Student: The target is a bacterial nitrogen regulatory protein of the P-II family, and the binder is a nanobody.

Target sequence: MESHRRKLLTIVTEAVLESTLVRDIEQHHAHGYTITDARGKGSRGVRGAGWEANSNIRIEVVCDAVIAEGLAAHLREHYYEDYAMILFLSDVEVLRPAKF

Starting nanobody: DVQLQASGGGSVQAGGSLRLSCVASQNILSDMINGWYRQVPGSQRERVALIDGDRTAYAGSVEGRFTISRDNAKNSIYLQMNNLKPEDSAVYYCRAKRPSSYWGQGTQVTVSS

Backbone model:
């Protein structure tokens, strides 16, 4: 039976990572994602002078909890040390669960 | 297993140009984050430029002067360095990552005033 509850994984990170993250999302079998350009200011998460906060993207992935948690762990393991990246896990209710 | 060979370093006067090349042993650079880093003795290796897909990113100190590019048919990435300054002197390393990192051996760039 279809549950309406899913996870929303939100990734805010450097825009240059877009292609890499799309590949990772697809390899973790997420069904889809939404990418928007982002601007903001926050504490530094990237080593090195000169990296600008306004070169960021926000990626949103709605998927089941197992996929969301696996993808989040993968991103933390492989990108947190080298790149600016913030991850959020949220609970959401989807209105068409068969699509997620 | 990916092996990277960096080349194109040398000595140049300030204001000059150099073009660095990095050749991969396998035809997989298009699936990886590629970049150039540099290191001065006694300092940490620092990020200079990245390329992945259609996107690039640059350190602020080189933006407008350096251009990273990739030629997938030649399994190569390049760094075009224009208007070079003495503070650009360093050993330059290429990197490819997905998710493991592969590093070239480095090529020396020396810019004299």
């Amino acid at each position: 039976m279809e549950s309406h509850r899913r996870k929303l994984l939100t990734i805010v990170t450097e825009a240059v990572l877009e292609s890499t993250l799309v590949r990772d999302i697809e390899q973790h079998h997420a069904h889809g994602y939404t990418i928007t350009d982002a601007r903001g200011k926050g504490s530094r998460g990237v080593r090195g002078a000169g990296w600008e906060a306004n070169s960021n993207i926000r990626i949103e992935v709605v998927c089941d909890a197992v996929i969301a948690e696996g993808l989040a762990a993968h991103l933390r393991e492989h990108y947190y040390e080298d790149y600016a990246m913030i991850l959020f896990l949220s609970d959401v209710e989807v209105l068409r669960p068969a699509k997620f | 297993d990916v092996q990277l060979q960096a080349s194109g370093g040398g000595s140049v006067q300030a204001g000059g140009s150099l073009r660095l090349s990095c050749v991969a042993s396998q035809n997989i650079l298009s699936d990886m984050i590629n970049g150039w880093y540099r290191q001065v003795p006694g300092s940490q290796r620092e990020r200079v430029a990245l390329i992945d897909g259609d996107r690039t990113a640059y350190a602020g100190s080189v933006e407008g002067r350096f251009t990273i590019s990739r030629d997938n048919a030649k399994n190569s990435i390049y760094l075009q360095m224009n208007n070079l300054k003495p503070e650009d002197s360093a050993v330059y390393y290429c990197r490819a990552k997905r998710p493991s990192s592969y590093w070239g051996q480095g090529t020396q760039v020396t810019v004299s005033s």

What is the site like?

Tutor: It is mostly helical, with some strand and loop residues, and mixes charged, polar and hydrophobic side chains. Each effect reflects how a structure predictor rates the interface, so structures and outcomes are computed, not measured. Numbering is sequential along each chain, with no antibody scheme.

Student: Each candidate is compared with the incumbent, the best design so far. What does the substitution R95E in CDR3 do?

Tutor: It is predicted to impair binding. R95 forms a salt bridge with the target's D82, whereas glutamate finds no lasting partner. An acid probably suits this acidic neighbor poorly.

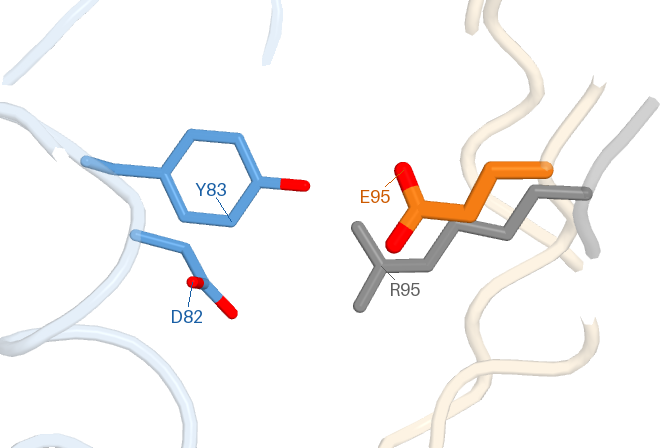
R95E beside target D82 and Y83, with the old side chain gray, the new one orange and target residues blue. Throughout, dashed lines are the polar contacts of just the one model drawn; the discussion ignores those that don't recur across predictions.

Student: And the uncharged R95T?

Tutor: Predicted binding is again reduced. The bridge disappears, as does a backbone hydrogen bond between binder G60 and target G50. Since threonine carries no charge, losing the arginine seems costly even without repulsion.

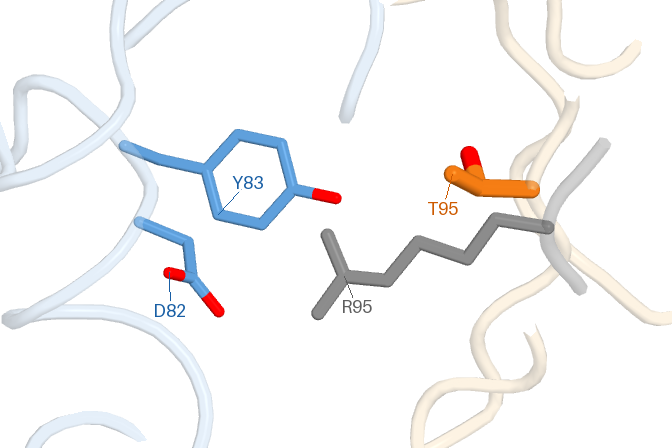
R95T with target D82 and Y83.

Student: What about R55Y in CDR2?

Tutor: The modelled interface deteriorates sharply. R55 lies against the target's A15, V16 and E18, hydrogen-bonds to the A15 backbone and forms salt bridges with E18 and D37. With tyrosine, the nanobody cannot be placed reliably, plausibly because a neutral ring cannot replace that charge pairing.

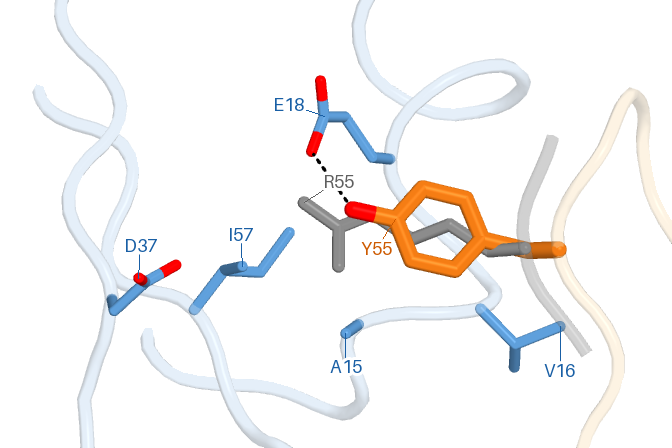
R55Y with target A15, V16, E18, D37 and I57.

Student: Suppose D31V and I33D in CDR1 come with Y58R in CDR2?

Tutor: The combination is predicted to be deleterious. Position 31 loses its backbone hydrogen bond to target R23. Position 33 trades nonpolar contact with target L17, T20 and Y83 for a hydrogen bond to Y83. R58 gains a salt bridge with target E52, where tyrosine only grazed G50 and W51. Putting a charge in a hydrophobic patch may be the cost, but no substitution is isolated.

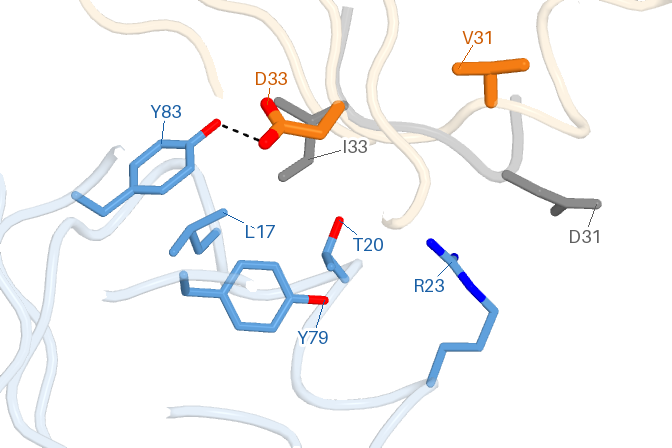
I33D and D31V with target L17, T20, R23, Y79 and Y83.

Student: How does K97G in CDR3 fare?

Tutor: Predicted binding is reduced. Lysine rests against the target's Y79 and Y83, hydrogen-bonds to the H78 backbone and pairs with D82. Glycine keeps none of this, and binder R47 and A57 also lose contact with target W51. A new salt bridge from binder R98 to target D24 apparently cannot compensate.

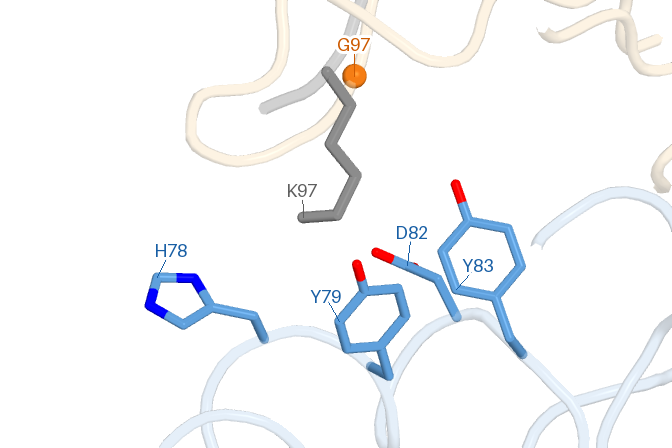
K97G with target H78, Y79, D82 and Y83.

Student: And D52I in CDR2?

Tutor: It is predicted to impair binding. Aspartate hydrogen-bonds to the backbone and side chain of target T20 and pairs with R23. Isoleucine offers only contact with target V16, probably a poor exchange for those polar interactions.

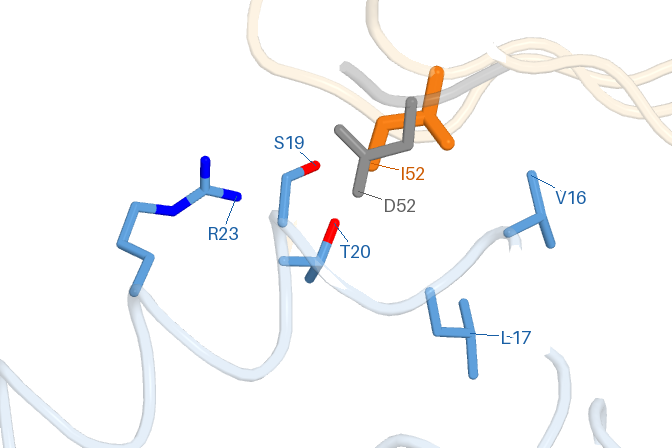
D52I with target V16, L17, S19, T20 and R23.

Student: What happens with R98Y in CDR3?

Tutor: The modelled interface improves, and this candidate becomes the incumbent. R98 hydrogen-bonds to target Q27 but sits against the similarly charged R23. Tyrosine lies along the target's T20, R23, D24 and Q27, hydrogen-bonding to D24 and Q27. Less repulsion and a broader fit probably outweigh the losses: the salt bridges from binder D52 and K97, and the backbone bond from binder G60.

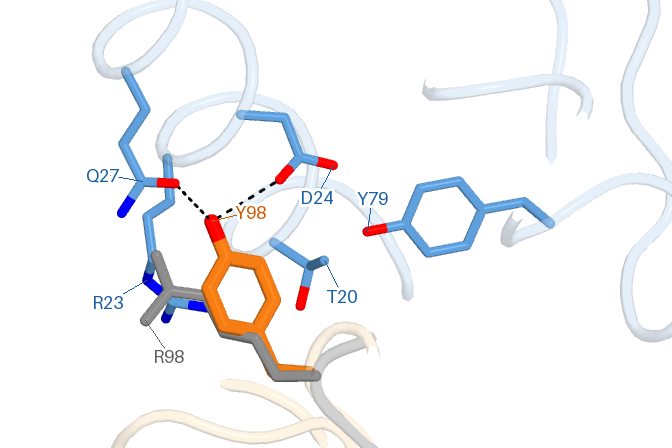
R98Y with target T20, R23, D24, Q27 and Y79.

Student: With Y98 carried forward, what does K97Y do?

Tutor: It is predicted to be deleterious. Tyrosine keeps the bond to the target's H78 backbone and the contact with Y83, but loses Y79. Its neighbors shift too: binder Y98 gives up contact with target R23 and its bond to Q27 for H74, H78 and Y79, while binder P99 leaves H78. A second ring may crowd the loop.

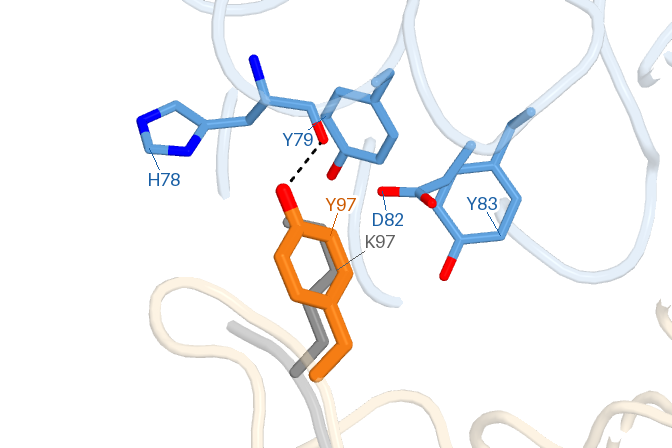
K97Y with target H78, Y79, D82 and Y83.

Student: What about R55N and A59I in CDR2, together with Y98R?

Tutor: Predicted binding is greatly reduced. N55 touches only target V16, losing A15 and the E18 salt bridge. I59 merely brushes target G50, where alanine had no stable contact. R98 forfeits the tyrosine's contacts and again sits near target R23. Earlier candidates suggest that positions 55 and 98 both contribute, though their shares are unknown.

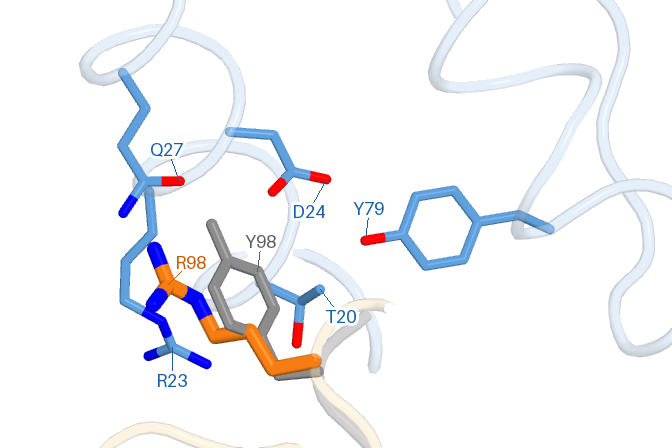
Y98R with target T20, R23, D24, Q27 and Y79.

Student: And S30K in CDR1?

Tutor: It is predicted to be neutral. Neither serine nor lysine engages the target consistently, so the added charge seems to have no partner. The incumbent keeps S30.

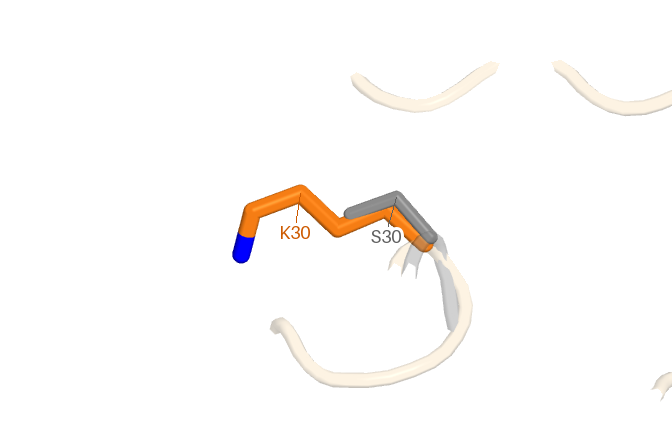
S30K, with no target residue near enough to draw.

Student: What does P99L in CDR3 do?

Tutor: It is predicted to improve binding, and L99 joins Y98 in the incumbent. Leucine touches target H78, just as proline does. Meanwhile binder K97 leaves target Y79, settles against D82 and regains that salt bridge. Removing proline's backbone constraint may let the loop position the lysine better.

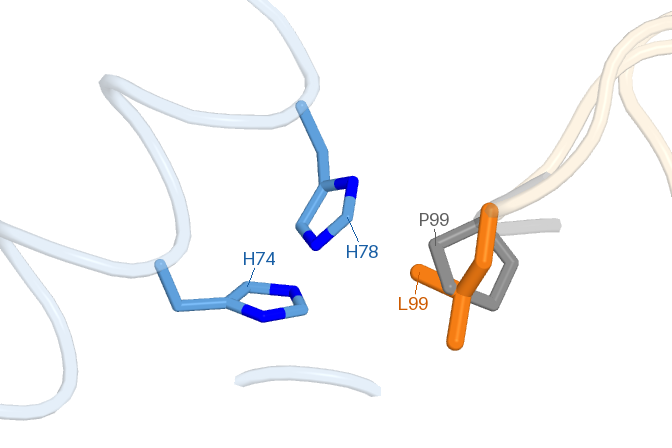
P99L with target H74 and H78.

Student: How about L50D, R55D and A59V, all in CDR2?

Tutor: The modelled interface deteriorates severely, leaving no dependable arrangement of the complex. In the incumbent, L50 covers target V16 and Y83, R55 pairs with target E18, and A59 skims target W51. Acids facing a hydrophobic patch and a glutamate are plausible causes, but their effects cannot be separated.

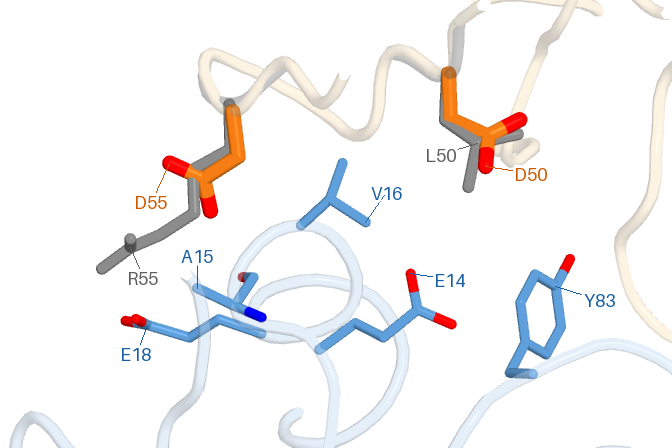
R55D and L50D laid onto the incumbent's pose, with target E14, A15, V16, E18 and Y83.

Student: What does reversing a CDR1 charge with D31K do?

Tutor: Predicted binding is essentially unchanged, so the incumbent stays. The hydrogen bond to target R23 comes from the binder's backbone and survives the swap. Binder K97 loses its bridge to target D82 without an evident net cost, a warning against explaining too much with that one contact.

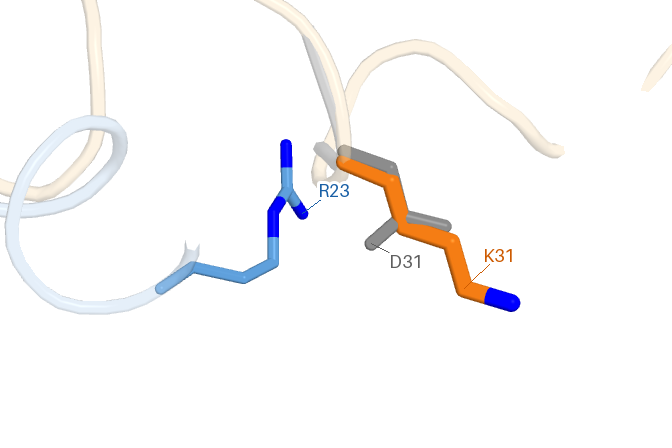
D31K with target R23.

Student: And Y98D in CDR3?

Tutor: It is predicted to be strongly deleterious. Tyrosine's contacts with target T20, R23, D24 and Q27 vanish, and aspartate holds on to nothing. An acid might seem a match for R23, but it is probably too short, and D24 may repel it. Removing the positive charge therefore seems only part of what tyrosine offers.

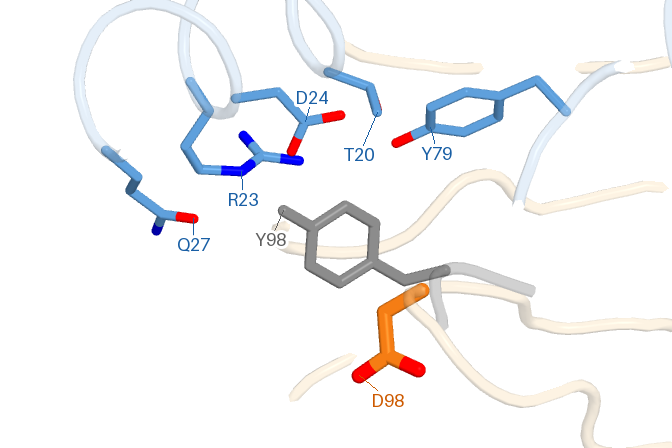
Y98D with target T20, R23, D24, Q27 and Y79.

Student: What about D31S?

Tutor: This one is predicted to be neutral, and D31 stays. Serine keeps the same backbone hydrogen bond to target R23, again suggesting that the side chain's charge matters little here.

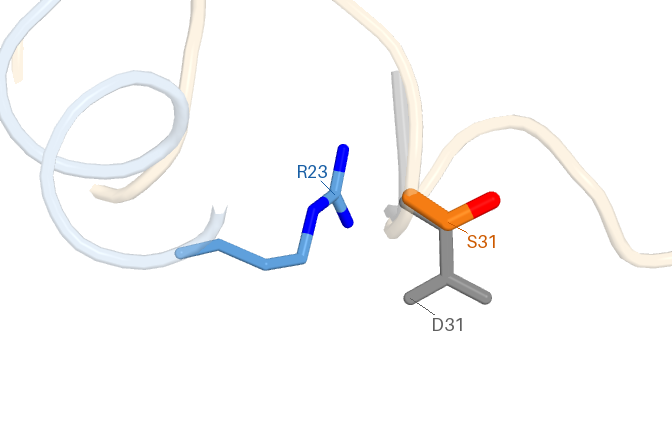
D31S with target R23.

Student: How does D52N in CDR2 fare alongside S100G and S101D in CDR3?

Tutor: Predicted binding is improved, and all three enter the incumbent. Like aspartate, N52 touches target V16 and hydrogen-bonds to T20, but it exchanges the T20 backbone bond for bonds to the V16 backbone and S19. An amide can donate as well as accept hydrogen bonds, which may suit this helix. Binder I33 loses contact with target T20. Positions 100 and 101 have no persistent contacts before or after, yet could affect the loop's shape, so N52 cannot take sole credit.

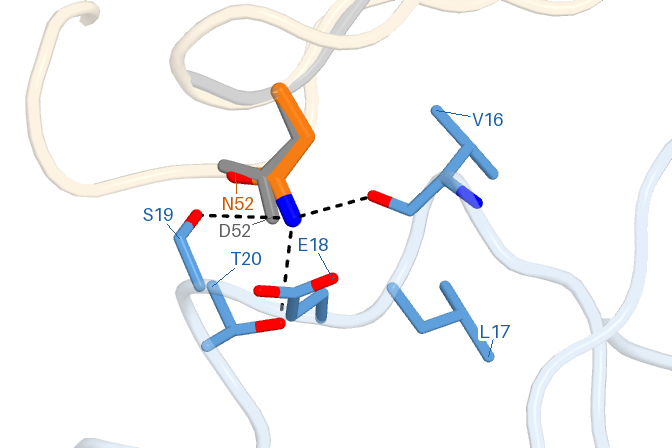
D52N with target V16, L17, E18, S19 and T20.

Student: Which design is best overall?

Tutor: The one carrying D52N, R98Y, P99L, S100G and S101D. Its predicted binding is greatly improved over the start, and its interface is modelled with confidence.

Final sequence: DVQLQASGGGSVQAGGSLRLSCVASQNILSDMINGWYRQVPGSQRERVALINGDRTAYAGSVEGRFTISRDNAKNSIYLQMNNLKPEDSAVYYCRAKYLGDYWGQGTQVTVSS

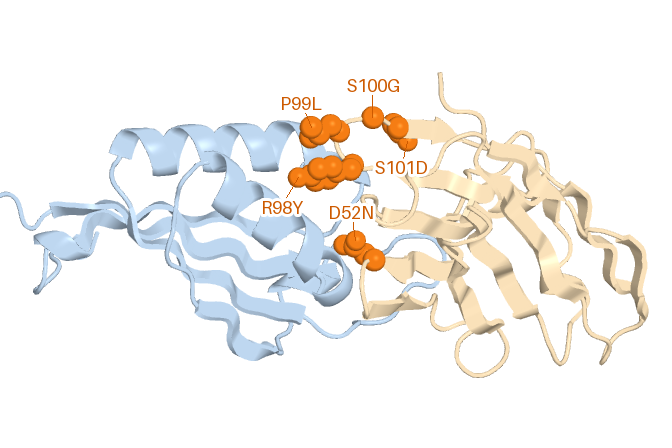
The final complex, with the target pale blue, the binder pale orange and side chains that differ from the start as orange spheres.

Student: So what does this target want from a binder?

Tutor: The predictions favor long, positive side chains facing its acids: R55 at target E18, and R95 and K97 around target D82. Framework R47 also pairs with target E14, though no candidate tests it. Position 98 favors tyrosine, lying along the target helix at T20, R23 and D24, and position 99 favors leucine over proline beside target H78.

Position 52 appears to need a small hydrogen-bonding side chain near target S19 and T20. Hydrophobic I33 and L50 seem worth keeping against target Y83, although that evidence comes from combined substitutions. Binder position 30 tolerates lysine, and 31 tolerates lysine or serine.

On the binder, the predictions argue against replacing the basic residues at 55, 95 and 97, putting arginine or aspartate at 98, placing isoleucine at 52 and, less certainly, introducing acids at 33 or 50.